Client: The target is a CBS domain from Heliobacteriaceae.

Target sequence: MTASEIMSREVYTVYPDTPVADVVKLMIEKRISGVPVISRQGDVIGIISEGDLLFKDKDLRYPSFISLLGGMIYLESPKRFAEEFRKSIALRAEEIMTGDVITVEEEARVSEMAGLMTEQQVNRLPVLRNGKLVGIVTRADILRALVTDFE

Starting minibinder sequence: SQEEENEAEMEKIYNEFLAILSEKLQKAINSGDEEDWSAFFRFFYQFFFIIFDYADTGDIEEARRRFDELVQ

In silico complex, binder last:
């Protein structure tokens, strides 16, 4: 079984200049936990996960959302927290994304993808054809494929 | 004043949010389950979209109503 046989072909994506607030809205609406960031030419240049949106610090001025919540609990009023949170979600996708994206070709085998996910500690792999995004394989897709083999 | 009453109600909503958020965070940490982390993520962000809309409208009754729907 290959990536092209198990991948999701309806892939939701964002651009580098997409506001983080819109990325979050897309992830909630479509119930997805990771979104590729693509260039105008269709190249995958990054990926944004729920973990990035919760735990990733951008710089000293834009702490992670979990760090802001911790500060809110002990030091700040709800109003001040909302003001700081609003500044943080005004960032762009390219400012929070993971830029070293691990991808596969359509011909990649399930075993190769499972190994890659474990070795590189990623839960999803964009699938490329001639350098362009054509699908996405998640850890759930891998598990589903393996269960089908044992029927 | 109405403003003072609105601020008091927002503080109540906020404290209710923190209690539930703490429970969801602890569950996600204990389980390590991706679905529990996704539930925490959605609750966290949906609350703040309610707060942003309240900041724009000043409609405390709508904020309370939306929060109550979120938590049921």
């Amino acid at each position: 079984m290959t990536a092209s046989e198990i991948m999701s072909r309806e892939v939701y994506t964002v651009y580098p200049d997409t506001p983080v607030a819109d990325v979050v809205k897309l992830m909630i609406e479509k119930r997805i936990s990771g979104v590729p960031v693509i260039s105008r030419q269709g190249d995958v240049i990054g990926i944004i996960s729920e973990g990035d949106l919760l735990f990733k610090d951008k710089d000293l001025r834009y702490p992670s959302f979990i760090s802001l919540l911790g500060g809110m609990i002990y030091l700040e009023s709800p109003k001040r927290f909302a003001e700081e949170f609003r500044k943080s979600i005004a960032l762009r996708a390219e400012e929070i994304m993971t830029g070293d994206v691990i991808t596969v070709e359509e011909e990649a085998r399930v075993s190769e993808m499972a190994g890659l996910m474990t070795e590189q500690q990623v839960n999803r792999l964009p699938v490329l054809r001639n350098g362009k995004l054509v699908g996405i394989v998640t850890r759930a897709d891998i598990l589903r494929a393996l269960v089908t083999d044992f029927e | 004043s109405q403003e003072e009453e609105n601020e008091a109600e927002m503080e109540k909503i906020y404290n209710e949010f923190l209690a539930i958020l703490s429970e969801k965070l602890q569950k996600a940490i204990n389980s390590g389950d991706e679905e529990d982390w996704s539930a925490f993520f959605r609750f966290f962000y949906q609350f703040f979209f309610i707060i942003f809309d309240y900041a724009d409208t000043g409609d405390i009754e709508e904020a309370r109503r939306r929060f109550d729907e979120l938590v049921q």

Consultant: All the structures and outcomes here are computed predictions, and none has been tested experimentally.

Client: Should the design with binder serine 38 changed to alanine be considered a gain-of-binding variant?

Consultant: No, it is predicted to lose binding. In the starting design, our parent, Ser38 sits on the second helix and hydrogen bonds to the target's Glu50. Alanine lacks the hydroxyl for that bond, which may explain the loss, though this design cannot be placed reliably on the target. The parent stays.

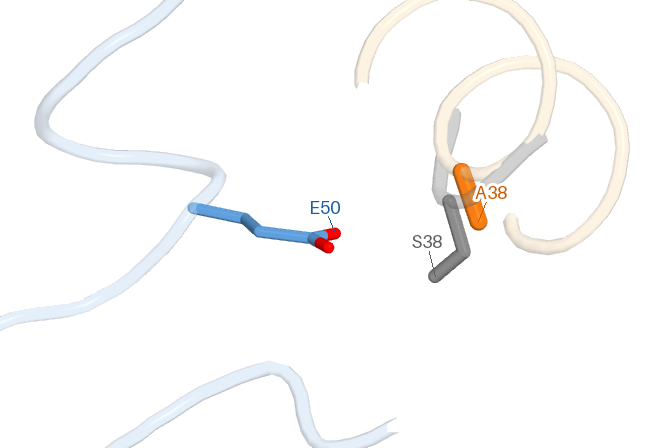
Binder serine 38 to alanine, with the old side chain in gray, the new one in orange and the target's Glu50 in blue. These views use one predicted model apiece and draw its polar contacts as dashes; the description keeps to bonds found in a majority of the models.

Client: Is binding worse or better with phenylalanine 41 to arginine, on the same binder helix?

Consultant: Worse, by prediction. The parent's Phe41 rests against the target's Met27, Glu50, Leu53 and Leu54. Arginine might in principle pair with the glutamate, but the rest of that patch is hydrophobic, and burying a charge there is probably costly. No dependable bound structure emerges, and the mutation is dropped.

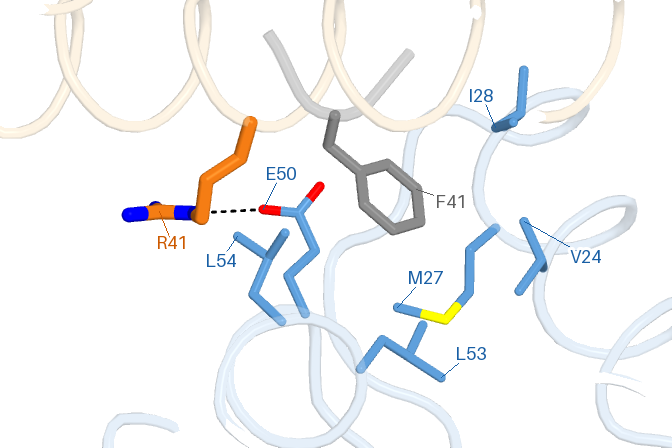
Binder phenylalanine 41 to arginine, with target Met27, Glu50, Leu53 and Leu54.

Client: Assume phenylalanine 41 to isoleucine is introduced instead. Is binding predicted to drop?

Consultant: Yes, it is predicted to drop. Isoleucine is hydrophobic, but it is shorter and branches close to the backbone, so it may fail to span the patch that the flat ring covers. Its own contacts are uncertain because the binder's placement is unclear. The parent keeps Phe41.

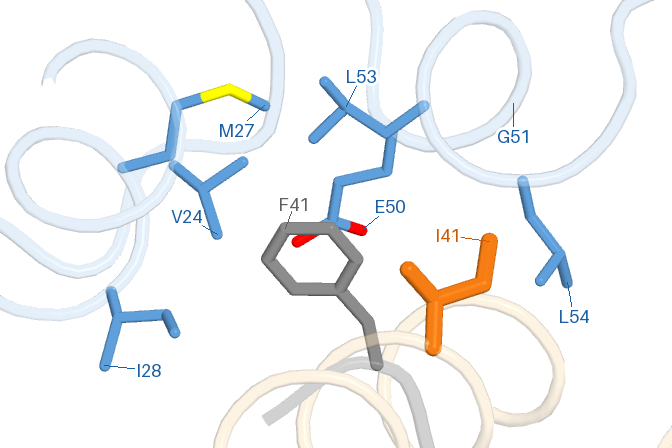
Binder phenylalanine 41 to isoleucine, with target Met27, Glu50, Gly51, Leu53 and Leu54.

Client: True or false: compared with the parent, phenylalanine 41 to methionine changes binding very little.

Consultant: False; modelled binding deteriorates, and the parent stands. Methionine is long, flexible and nonpolar, often a reasonable substitute for phenylalanine, yet it gives no trustworthy complex either. I infer that this patch needs the ring's shape as well as its hydrophobicity.

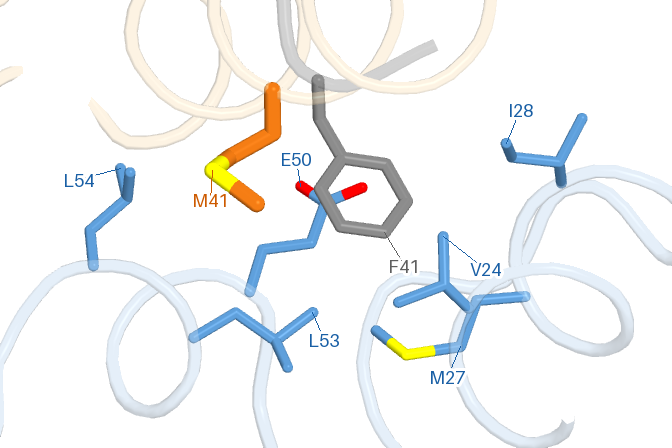
Binder phenylalanine 41 to methionine, with target Val24, Met27, Leu53 and Leu54.

Client: Give a verdict on binder serine 38 to aspartate: tighter, looser, or the same?

Consultant: Looser, as computed. Serine can donate a hydrogen bond to the target's Glu50, whereas aspartate normally cannot and would bring a like charge near it. The bound arrangement is uncertain, but losing the donor would account for both alanine and aspartate. The binder retains Ser38.

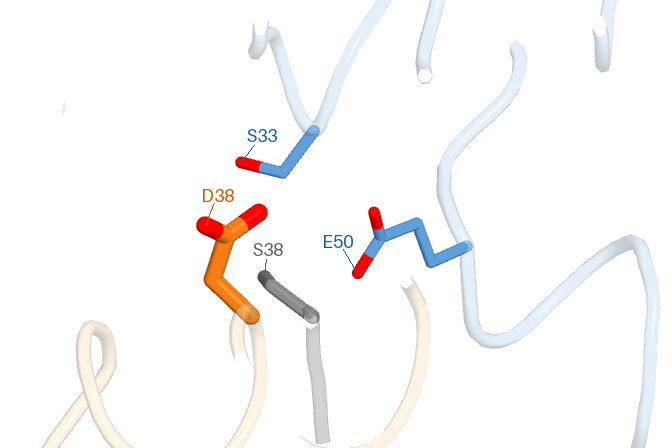
Binder serine 38 to aspartate, with target Ser33 and Glu50.

Client: Is tyrosine 45 to arginine, on the binder's second helix, likely to hurt the interaction?

Consultant: Yes, it is expected to hurt. The parent's Tyr45 lays its ring against the target's Val24, Leu53 and Phe85, and hydrogen bonds to the backbone of that leucine. Arginine can donate hydrogen bonds, but its charge probably suits these nonpolar neighbours poorly. Its contacts cannot be assigned with confidence, and tyrosine stays.

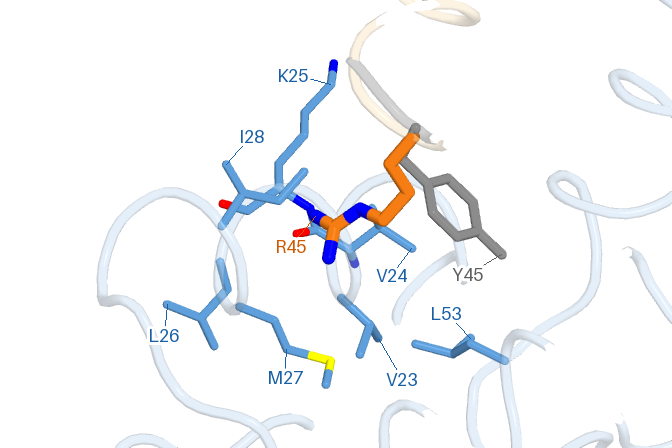
Binder tyrosine 45 to arginine, laid onto the parent's pose, with target Val24, Met27, Ile28 and Leu53.

Client: Should alanine 55 to tyrosine, farther along that helix, count as a gain-of-binding mutation?

Consultant: Yes, it gains predicted binding. Alanine makes no consistent contact, while tyrosine reaches the target's Pro78, Lys79 and Ala82 and hydrogen bonds to the Lys79 backbone. On the binder's first helix, Tyr14 also picks up target Glu76, Ser77 and Phe81, while binder Leu18 leaves target Met72. The longer side chain seems to extend the interface. This design becomes the parent.

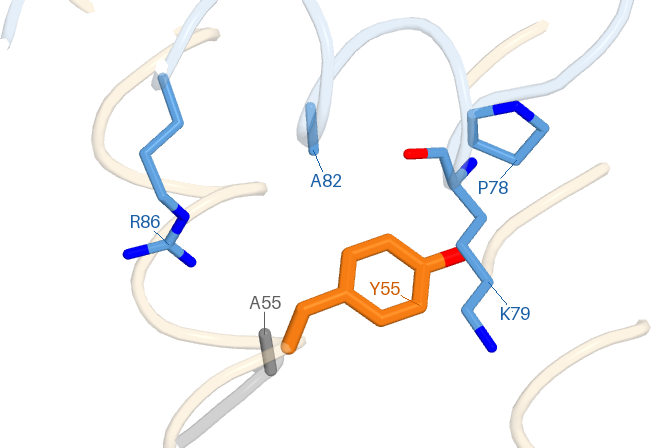
Binder alanine 55 to tyrosine, with target Pro78, Lys79, Ala82 and Arg86.

Client: Is binding worse or better with binder phenylalanine 52 to leucine, one turn back?

Consultant: Better, in the prediction. In this parent, Phe52 touches only the target's Arg86. Leucine keeps that contact and adds target Phe85, although binder Tyr14 loses target Glu76. The smaller nonpolar side chain may fit more easily against the target's helix. Leu52 joins Tyr55 in the new parent.

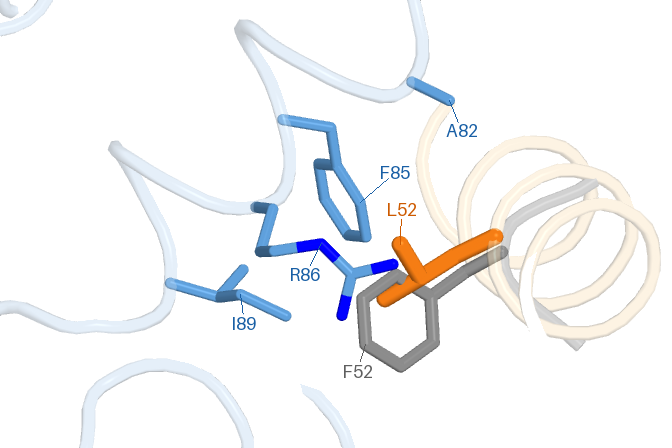
Binder phenylalanine 52 to leucine, with target Ala82, Phe85, Arg86 and Ile89.

Client: Assume phenylalanine 48 to glycine is introduced in the binder's second helix. Is binding predicted to drop?

Consultant: No, it is predicted to rise, and by a lot. The parent's Phe48 lies against the target's Phe81 and Phe85, which glycine only grazes. However, binder Phe49 and Leu52 now both reach target Ile89, and binder Phe41 gains target Val24.

Glycine usually destabilizes a helix and offers almost no surface, so the likely benefit is room. The ring may have been propping the two proteins apart, and removing it would let its neighbours settle in. This design is the next parent.

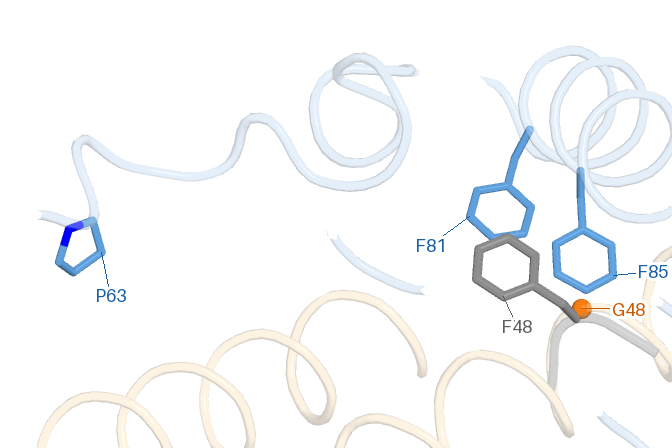
Binder phenylalanine 48 to glycine, with target Pro63, Phe81 and Phe85.

Client: True or false: changing the adjacent binder residue, phenylalanine 47 to glycine, alters binding very little.

Consultant: True, as modelled. The ring's contact with target Phe81 disappears, and glycine makes no lasting contact. Binder Phe49, Ile51 and Leu52 also lose target Val24, Ala82 and Ile89, respectively. The contacts do not explain why this costs so little. With no gain, the parent keeps Phe47.

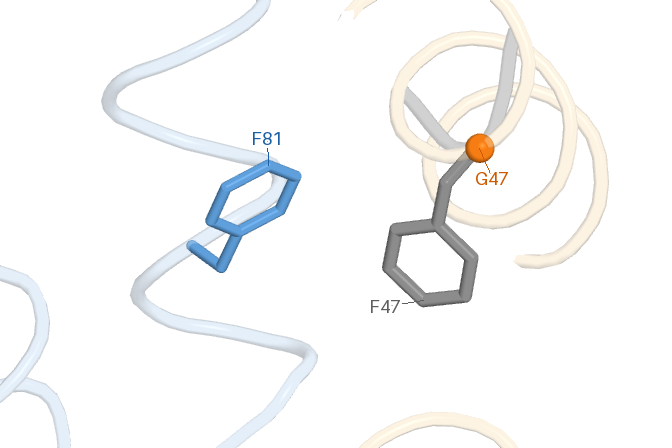
Binder phenylalanine 47 to glycine, with target Phe81.

Client: What is the verdict on binder alanine 19 to arginine: tighter, looser, or the same?

Consultant: About the same, by prediction. This position is on the first helix, and neither side chain consistently touches the target, so the added length and charge presumably have little to act on. The mutation is not carried forward.

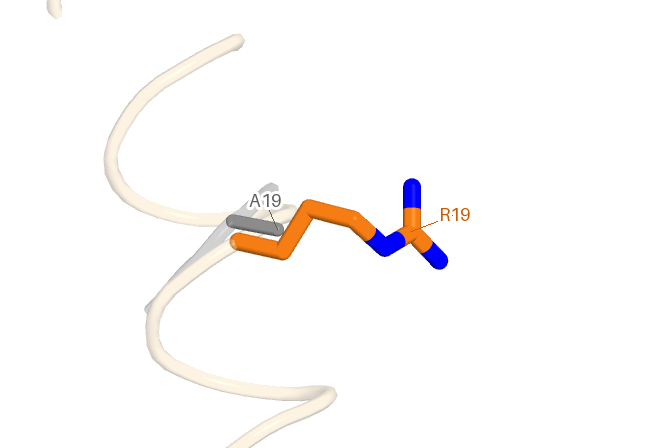
Binder alanine 19 to arginine, with no target residue near enough to be drawn.

Client: Is binder tyrosine 55 to aspartate likely to hurt the interaction?

Consultant: No, it is expected to stay about level. Aspartate gives up tyrosine's contact with target Pro78 and its backbone hydrogen bond, but still touches target Ala82 and forms salt bridges with the target's Lys79 and Arg86. Charge pairing appears to make up for the lost ring. Tyr55 remains in the parent.

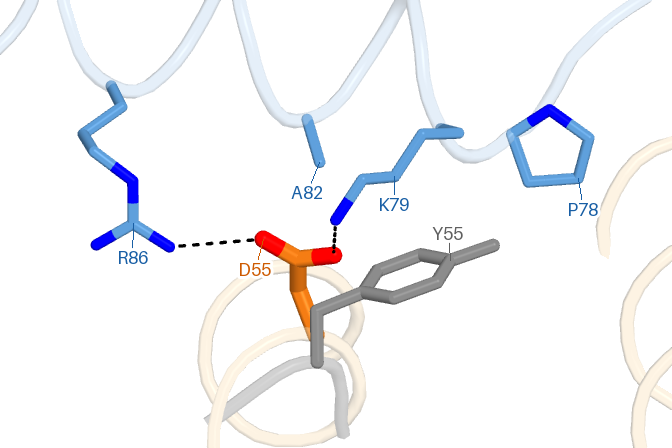
Binder tyrosine 55 to aspartate, with target Pro78, Lys79, Ala82 and Arg86.

Client: Should binder tyrosine 45 to tryptophan be considered a gain-of-binding mutation?

Consultant: No, it loses computed binding. Tryptophan retains the target's Val24, Phe85 and Ile89 and adds its Val20, Leu68 and Leu69, but loses both the packing and the backbone hydrogen bond at target Leu53.

Other contacts shift too. Binder Leu18 gains target Leu75, and binder Arg42 meets target Arg31 and bonds to the backbone of target Ile32. Meanwhile, binder Phe41 loses target Val24, and binder Leu52 loses target Ala82 and Ile89. The larger ring may displace its neighbours, and like arginine it cannot reproduce tyrosine's combination of ring and hydroxyl. The parent is unchanged.

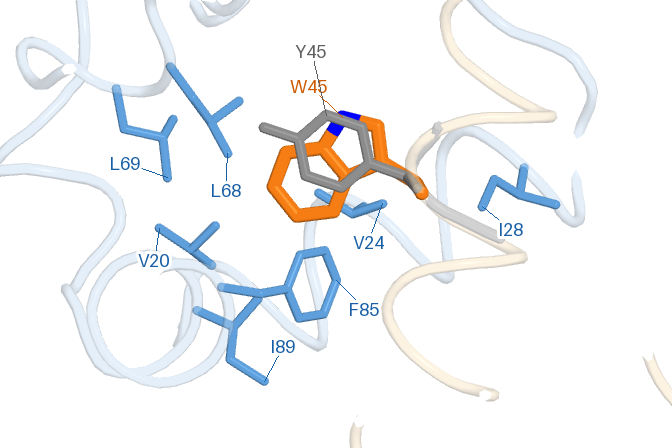
Binder tyrosine 45 to tryptophan, with target Val20, Val24, Leu68, Leu69, Phe85 and Ile89.

Client: Is binding worse or better with binder tyrosine 55 to leucine?

Consultant: Neither; predicted binding is about unchanged, so tyrosine stays. Leucine touches only the target's Ala82, giving up its Pro78 and Lys79. Tyrosine, aspartate and leucine all reach that alanine, which suggests that reaching the target here matters more than any one kind of chemistry.

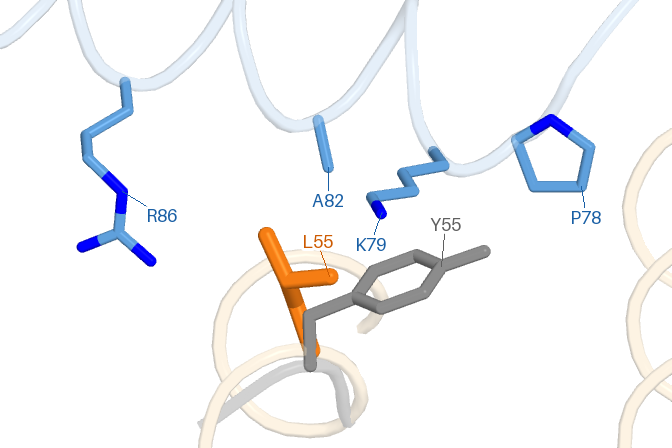
Binder tyrosine 55 to leucine, with target Pro78, Lys79, Ala82 and Arg86.

Client: Suppose the parent takes phenylalanine 41 to histidine. Is binding predicted to drop?

Consultant: Yes, a drop is predicted. Histidine keeps the target's Glu50 and Leu54 and adds its Gly51, but loses its Val24, Met27 and Leu53. Binder Arg42 gains a salt bridge to target Glu50, and binder Phe44 reaches target Leu54. Binder Tyr45 moves its hydrogen bond from the backbone of target Leu53 to that of Glu50 and leaves target Phe85, while binder Trp37 leaves target Phe55. A smaller, more polar ring apparently anchors the helix less well, and it is not kept.

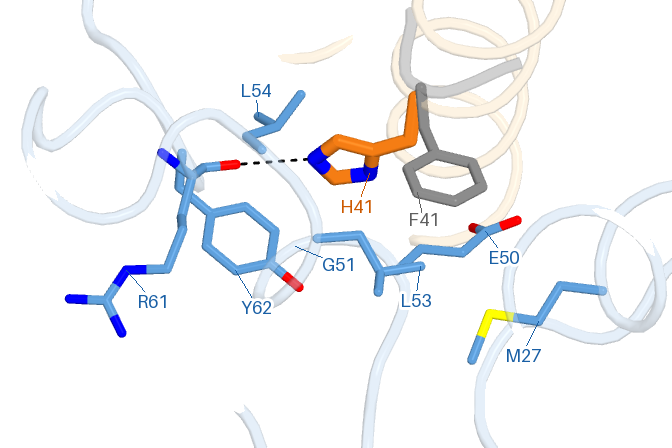
Binder phenylalanine 41 to histidine, with target Met27, Glu50, Gly51, Leu53 and Leu54.

Client: True or false: compared with the parent, phenylalanine 41 to lysine changes binding very little.

Consultant: False; modelled binding deteriorates sharply. Lysine lies along the target's Glu50, Gly51, Leu54 and Phe55, abandoning its Val24, Met27 and Leu53, and no salt bridge to the glutamate appears. Binder Phe40 also loses target Leu54. As with the other replacements here, the likely problem is the absence of a broad nonpolar ring. The parent keeps Phe41.

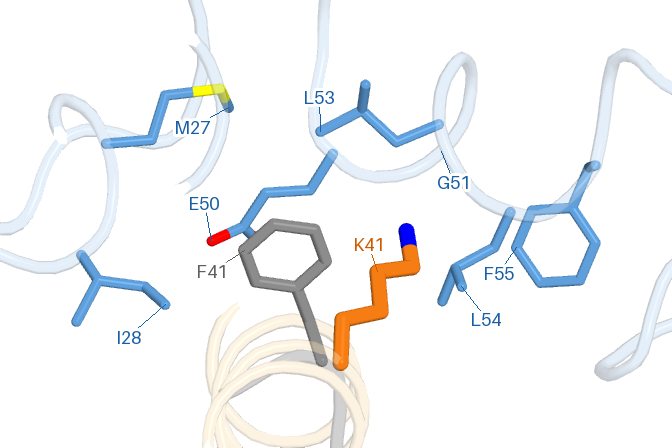
Binder phenylalanine 41 to lysine, with target Met27, Glu50, Gly51, Leu54 and Phe55.

Client: Give a verdict on glutamine 46 to leucine, on the binder's second helix: tighter, looser, or the same?

Consultant: Much the same, as computed. Both side chains lean on the target's Ile28, and with leucine present, binder Arg42 touches it too. Glutamine's nonpolar stem may already supply what this contact needs, and the parent stays as it is.

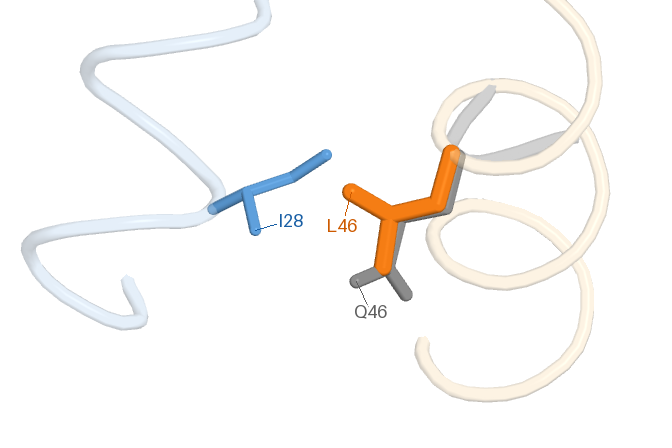
Binder glutamine 46 to leucine, with target Ile28.

Client: Which design is best overall?

Consultant: The one combining alanine 55 to tyrosine, phenylalanine 52 to leucine and phenylalanine 48 to glycine. It is predicted to bind far better than the start, and its interface is modelled with confidence.

Its sequence: SQEEENEAEMEKIYNEFLAILSEKLQKAINSGDEEDWSAFFRFFYQFGFIILDYYDTGDIEEARRRFDELVQ

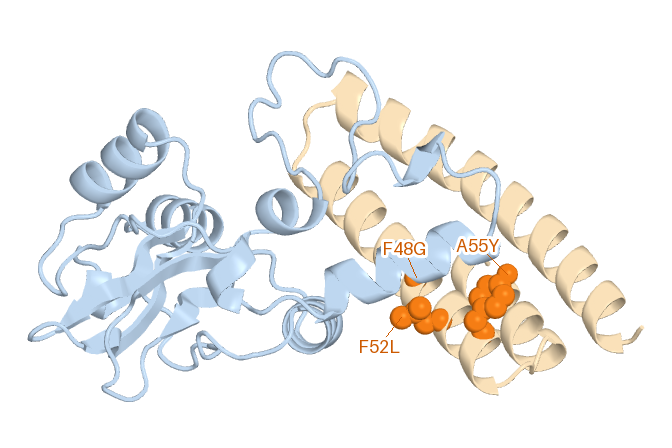
The whole final complex, with the target in pale blue, the binder in pale orange and the side chains that differ from the start as orange spheres.

Client: What does this target want from a binder?

Consultant: The predictions favor a largely hydrophobic face on the binder's second helix, anchored by Phe41 and Tyr45. The first sets a nonpolar ring against the target's Val24, Met27, Leu53 and Leu54, and the second combines ring contacts with a hydrogen bond to the target's Leu53 backbone. Beside them, binder Ser38 supplies a hydroxyl for target Glu50.

Facing the target helix that carries Phe81, Phe85 and Ile89, they favor less bulk, with glycine at binder position 48 and leucine at 52. Binder position 55 seems to need enough length to reach target Ala82, and tyrosine, aspartate and leucine serve about equally. The mutations at binder positions 19, 46 and 47 make little predicted difference.

In the binder, the predictions argue against alanine or aspartate at 38, charged, polar or aliphatic replacements at 41, arginine or tryptophan at 45, and bulky phenylalanines at 48 and 52.